Side-chain substitutions in a minibinder against carbon monoxide dehydrogenase subunit G

The target is carbon monoxide dehydrogenase subunit G from Albimonas, or possibly one domain of it, with the sequence: MEHHHKTDRVERWLDLPVPAAEVWALIGDFFRLDLWHPGVESSEKVELEGELYRHVRAKGGATFLEKLEEQGDRLQRYSIAESGLPVENYLATLTCFDREEPGATGCRVYWSASFDSESPKADEIIAGIFESGLRGLRERFGG

The starting design is an 85-residue minibinder with the sequence: MIEKLKELIEEILESDKFSLRTEASNSENLKDIKDEIVEVLKEELGNDIKVQSVYSSLMNFQGEKYLVILNKAPDDKVVIIIEKR

Backbone model:
Amino acid sequence: MEHHHKTDRVERWLDLPVPAAEVWALIGDFFRLDLWHPGVESSEKVELEGELYRHVRAKGGATFLEKLEEQGDRLQRYSIAESGLPVENYLATLTCFDREEPGATGCRVYWSASFDSESPKADEIIAGIFESGLRGLRERFGG
Amino acid sequence: MIEKLKELIEEILESDKFSLRTEASNSENLKDIKDEIVEVLKEELGNDIKVQSVYSSLMNFQGEKYLVILNKAPDDKVVIIIEKR
């Protein structure tokens, strides 16, 4: 009998005191993760068989080939085509939306992923990636 | 998933928590059931609640008192988040 891996989920968000449009101007180019994620050395667009990917090189040398699944005006949804991560069926969403607050302008960056894994380290690795990127955004927009 | 949404609404209305999350089965396109979702949210959480963004994989809604996110997951699942403002 074949057993399926437990589906895991990592979600992180960050509230910032600027409009969503301002944040999205930086993070909205799916192919240029290097513009804002401090753990990324390079990121470039790749087209394979009519599909769009980003080829990401992390500081330290790890590489990721990630497929763009949906592009909205303030949303990116993507999967992993190739990587060394201990995950299967990885599907992530990055989005930014305005938050109406009394007396203040603000937005929320929301980053989530669902994936299958037999390793508890998978959750930690993905969470670390998200936390590092969001920390970079907090430094840029929040302080 | 509408029934799960209603259940989560009842729970947040009775709770001291600022945020609740659940996961529901949903094989429908979220855009196709958007009007039904909006009607439920306005009835239960306030007429001021509005659709803020609509994508194939995610919708969010905001009003004076609540933020709601629907985010599609693999295997015909949707994650439902309700947060008090």

All structures and effects described here are computed, and none rests on a measurement of binding.

Introduced into the binder in the first trial, Q52I and L67F give a predicted affinity far below that of the parent sequence, meaning the best design so far. Gln52, in the binder's second strand, hydrogen-bonds to the backbone of target Asp98, a bond that isoleucine cannot make. In the fourth strand, Leu67 rests on target Phe97, and the larger phenylalanine also reaches Tyr110. The binder shifts, and its Ser56 loses a backbone hydrogen bond to target Glu70. Either mutation could be responsible, and neither is kept.

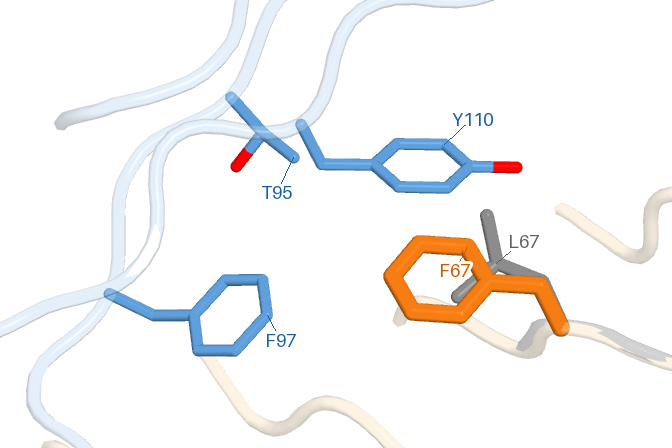
L67F near target Thr95, Phe97 and Tyr110, with the old binder laid onto the new pose; the old side chain is gray, the new one orange and the target's residues blue. These views use one predicted model apiece and draw its polar contacts as dashes; a bond that most other predictions lack is treated as absent in the text.

Carrying P74N, the binder is predicted to be much weaker than the parent sequence. Pro74, in the fourth strand, lies against target Leu91 and Ser114, whereas the variant cannot be placed on the target with confidence. The compact, rigid ring may supply both nonpolar contact and a local backbone shape that asparagine does not.

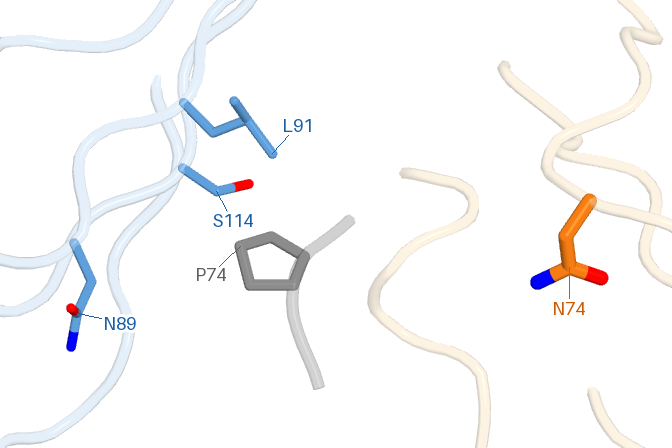
P74N near target Asn89, Leu91 and Ser114, with the variant laid onto the earlier design's pose.

S57E makes predicted binding far weaker. The binder's loop residue Ser57 hydrogen-bonds to target Glu70 through both backbone and side chain, and sits against Arg77. No reliable complex emerges with glutamate, plausibly because it replaces a small hydrogen-bond donor with a longer, negative group beside the acidic Glu70.

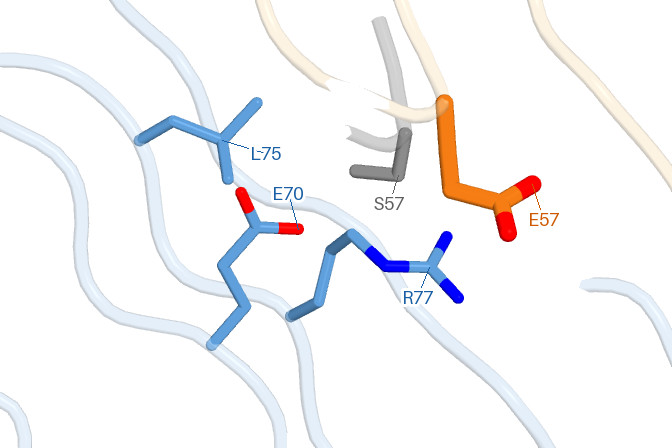
S57E with target Glu70, Leu75 and Arg77.

The modelled interaction between the target and the V79I variant is essentially unaffected. Val79, in the binder's fifth strand, contacts target Arg9, and isoleucine extends this contact to Glu11. Binder Glu23 gains a salt bridge to Arg9, while binder Leu58 loses contact with target Leu75. There appears to be room for an extra methyl group but no net reward, and valine stays.

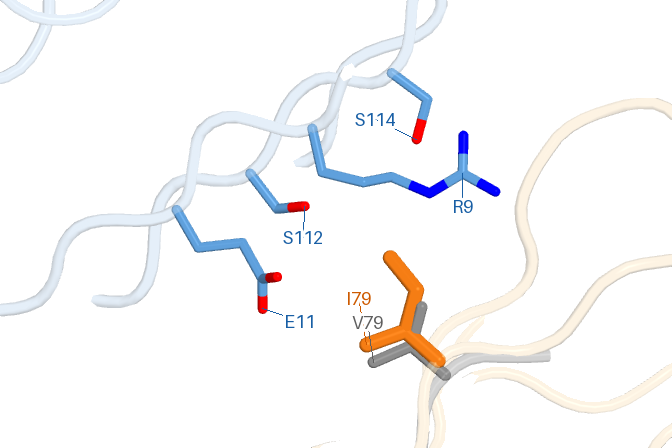
V79I with target Arg9, Glu11, Ser112 and Ser114.

After V79E and E83I, the interface is predicted to be much less stable. These mutations put a charge where Val79 meets target Arg9 and remove the one by which Glu83, in the same strand, pairs with target Arg108. The variant has no dependable binding orientation. The lost salt bridge is one possible cause, and an acid close to target Glu11 is another.

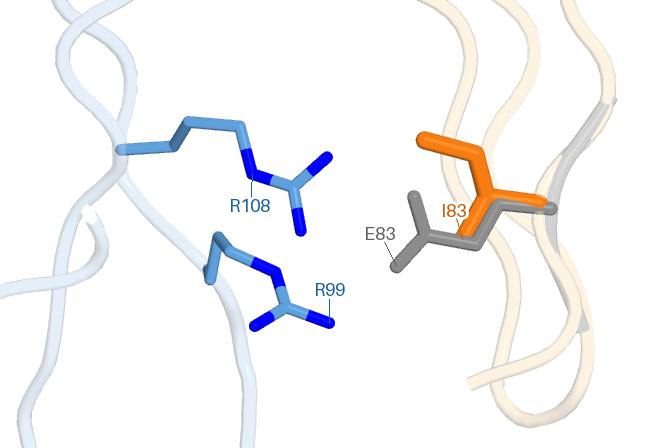
E83I near target Arg99 and Arg108, with the variant laid onto the earlier design's pose.

With Y55F and V79I, the binder's predicted engagement with the target fades sharply. Tyr55, in a binder loop, lies on target Gly72 and Leu75 and hydrogen-bonds to Asp73 and the backbone of Arg74. Phenylalanine preserves the packing but, lacking the hydroxyl, makes neither bond. Ile79 still contacts target Arg9, and the bridge from binder Glu23 appears again. Since V79I alone is neutral, the missing hydroxyl is the likely cause.

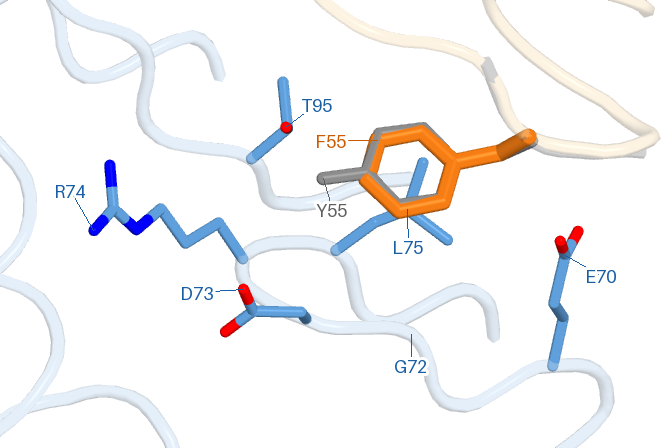
Y55F with target Glu70, Gly72, Asp73, Arg74, Leu75 and Thr95.

Introduced into the binder's third strand, N60Q leaves the predicted affinity about the same. Asparagine and glutamine both rest against target Phe97, so lengthening the amide side chain appears to add nothing. The starting design remains the parent sequence.

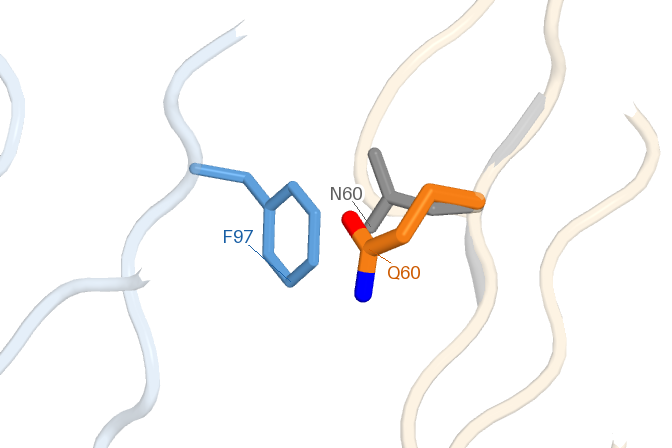
N60Q with target Phe97.

Carrying Q52S, the binder is predicted to be stronger than the parent sequence. The glutamine's hydrogen bond to the backbone of target Asp98 gives way to one between serine and target Glu100. Binder Gln62 now packs against Phe97 and Glu100, and binder Glu23 pairs with target Arg9, although binder Arg85 loses its bond to the Glu100 backbone. The gain may come from this wider rearrangement as much as from the serine's own bond. This variant becomes the parent sequence.

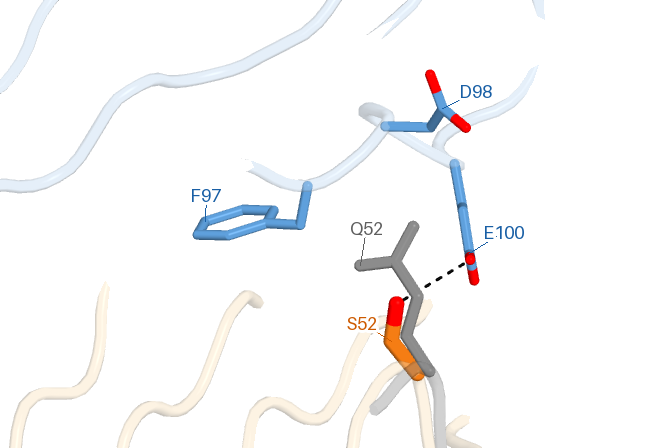
Q52S with target Phe97, Asp98 and Glu100.

Together, Y55F and P74A make modelled binding far weaker. Phe55 only grazes target Arg74, giving up the tyrosine's hydrogen bond and its packing on Gly72 and Leu75. Ala74 keeps none of the proline's contacts, which in this parent are with target Asn89, Leu91 and Ser114. The binder moves, breaking the backbone bonds from its Ser56 and Ser57 to target Glu70. Both positions have already appeared sensitive, and their contributions cannot be separated here.

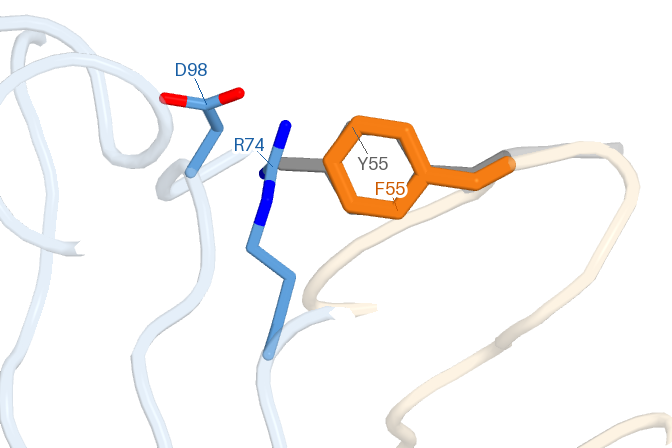
Y55F near target Arg74 and Asp98, with the old binder laid onto the new pose.

The predicted interaction with the target suffers when P74N is made in the Ser52 parent. Asparagine finds no lasting contact in place of the proline's, and the binder is displaced. Its Ser52 loses target Glu100, its Ser57 loses the backbone bond to Glu70, and its Glu23 loses Arg9. In this background, too, proline seems to help hold the binder in register.

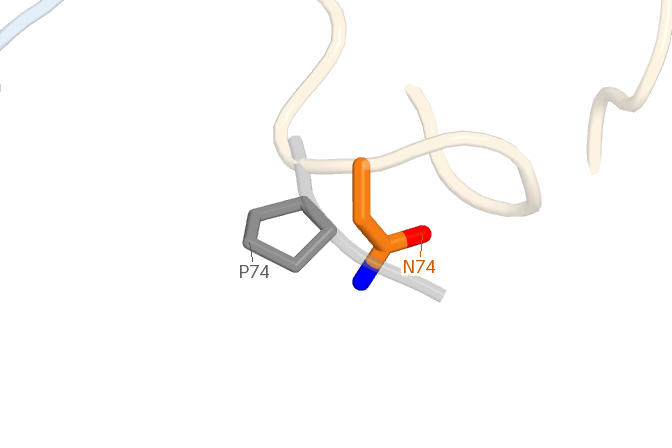
P74N, with the old binder laid onto the new pose and no target residue close enough to be drawn.

After N71D and P74N, the interface is predicted to be more stable. Asn71, in the binder's fourth strand, hydrogen-bonds to target Arg77 and Ser112. Aspartate keeps the bond to Ser112, both bonds to and packs against Tyr110, and forms a salt bridge with Arg9, which binder Glu23 no longer engages. Asn74 only brushes target Arg77 and Leu91, and binder Gln62 leaves Phe97. Because P74N alone weakens the same parent in the model, the benefit probably comes from Asp71, whose charge may anchor the strand well enough to make proline dispensable. N71D is not tested alone, and both mutations pass into the parent sequence.

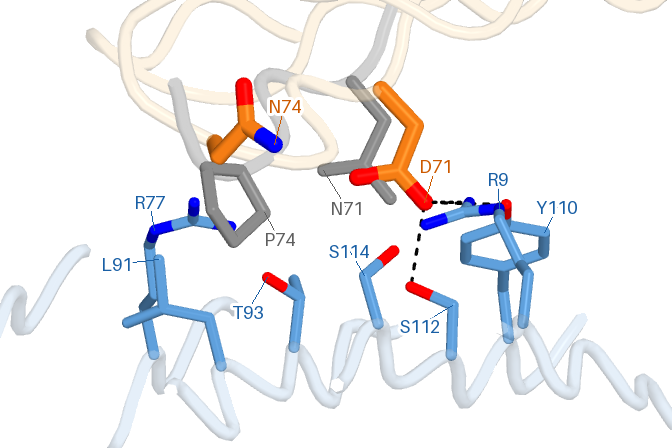
N71D and P74N with target Arg9, Arg77, Leu91, Thr93, Tyr110, Ser112 and Ser114.

The A73Q variant's engagement with the target is predicted to fall steeply. Ala73, also in the fourth strand, lies in light contact with target Arg9, Arg77, Leu91 and Ser114, and with glutamine there the complex cannot be modelled convincingly. The alanine's sparse contacts may conceal a space too tight for a longer side chain.

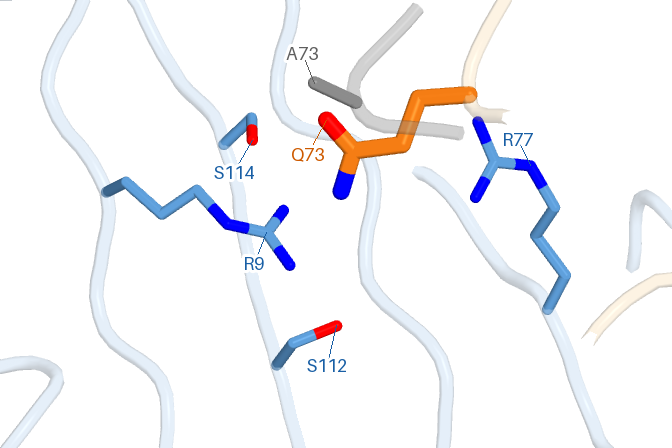
A73Q near target Arg9, Arg77, Ser112 and Ser114, with the variant laid onto the earlier design's pose.

Introduced into the binder, E14K and S56K give a computed affinity that is roughly conserved. Position 14, in the first helix, makes no persistent target contact with either charge. Loop residue Ser56 binds target Glu70 through its backbone, which may explain why lysine is tolerated: it keeps that bond and lies against Glu70 without forming a salt bridge. Binder Gln62 regains contact with target Phe97. Neither mutation is carried forward.

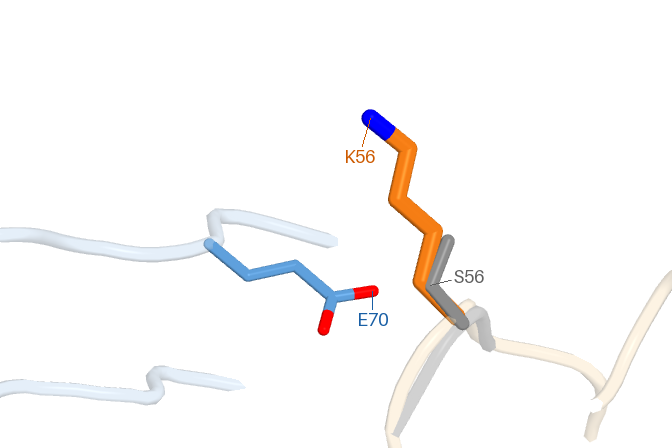
S56K with target Glu70.

Carrying R85H, the binder is expected to be far weaker than the parent sequence. Its terminal Arg85 packs against Glu101 in an acidic target loop and forms a salt bridge with it. Histidine, shorter and mostly uncharged, probably cannot maintain this pairing, and the variant has no well-defined position on the target.

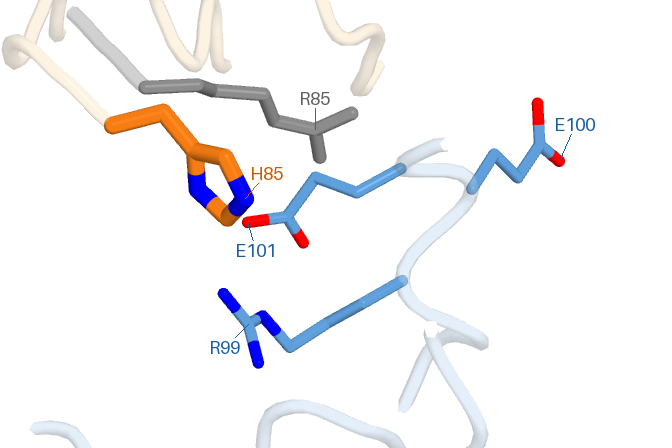
R85H near target Arg99, Glu100 and Glu101, with the variant laid onto the earlier design's pose.

The reversion S52Q makes predicted binding little different. Glutamine rests against target Glu100 in place of the serine's hydrogen bond, and binder Ala73 settles onto target Arg9. The earlier advantage of serine therefore seems to depend on the rest of the sequence, and is not evident with Asp71 and Asn74 present. Ser52 is retained.

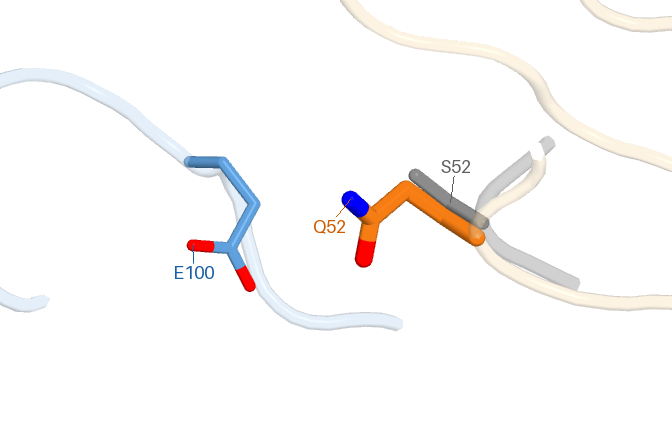
S52Q with target Glu100.

The modelled interaction between the target and the R85E variant suffers severely. Glutamate abandons target Glu101 and pairs with Arg108, and the binder shifts. Its Val54, Ser56 and Ile69 find new contacts with target Thr95, Phe97 and Trp13, respectively, but its Ser52 loses Glu100 and its Tyr55 loses Gly72 and Arg74. Together with R85H, this suggests that the acidic loop needs a long, positive partner, and that a salt bridge elsewhere is no substitute.

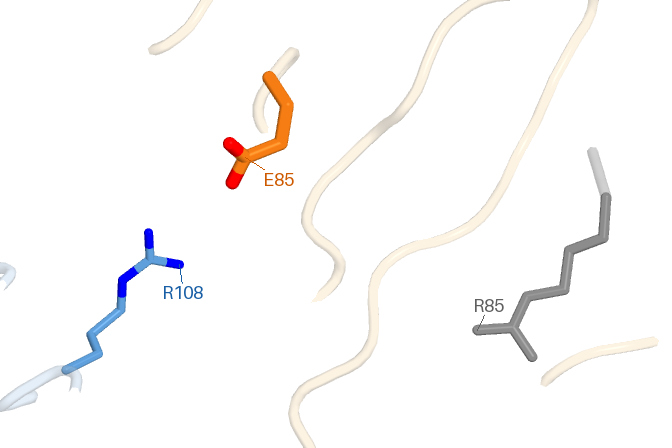
R85E near target Arg108, with the old binder laid onto the new pose.

After V38L, the interface is predicted to be about as stable as before. Position 38 belongs to the binder's second helix, and neither valine nor leucine makes sustained contact with the target, consistent with the lack of effect. The mutation is not kept.

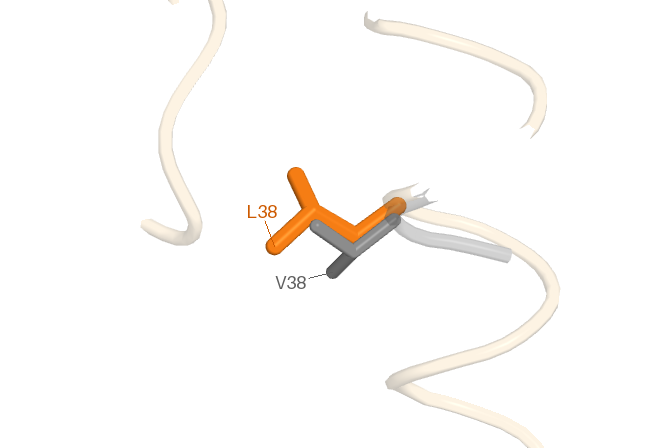
V38L, with no target residue close enough to be drawn.

The best design overall carries Q52S, N71D and P74N. It is predicted to bind far better than the starting design, through a confidently modelled interface, and has the sequence: MIEKLKELIEEILESDKFSLRTEASNSENLKDIKDEIVEVLKEELGNDIKVSSVYSSLMNFQGEKYLVILDKANDDKVVIIIEKR

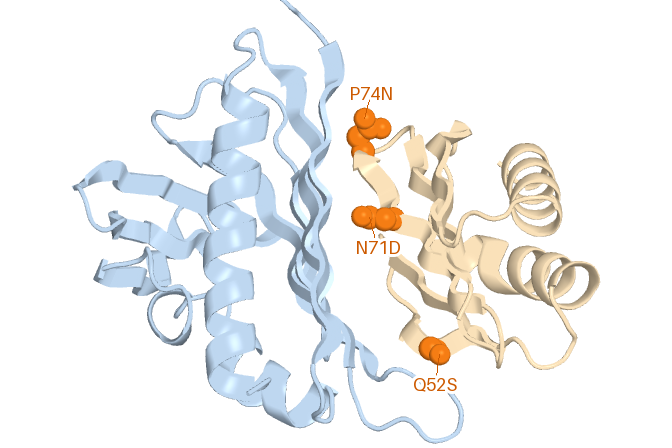
The whole final complex, with the target in pale blue, the binder in pale orange and the side chains that differ from the start as orange spheres.

The predictions favor a binder that covers the target's strands with nonpolar side chains and secures them with well-placed polar groups. Binder Leu58, Leu67, Ile69 and Ile81 cover the surface formed by target Thr95, Phe97 and Tyr110, though none is varied alone. Beside them, an aspartate at binder position 71 is favored for reaching target Arg9, Tyr110 and Ser112. The binder's loop is best served by tyrosine at 55, which bonds to the backbone of target Arg74, and a small hydrogen-bond donor at 57 facing Glu70. At the binder's end, the models favor arginine at 85 opposite target Glu101, with Glu83 retained opposite Arg108.

Binder position 73 appears to need a small side chain, and proline is preferred at 74 while position 71 is asparagine. Serine or glutamine serves at 52 in the final background, and positions 14, 38, 56, 60 and 79 tolerate certain substitutions without predicted gain. The predictions argue against removing the hydroxyl at 55, placing an acid at 57, enlarging 73, or giving up the positive charge at 85, and against the pairs Q52I with L67F and V79E with E83I.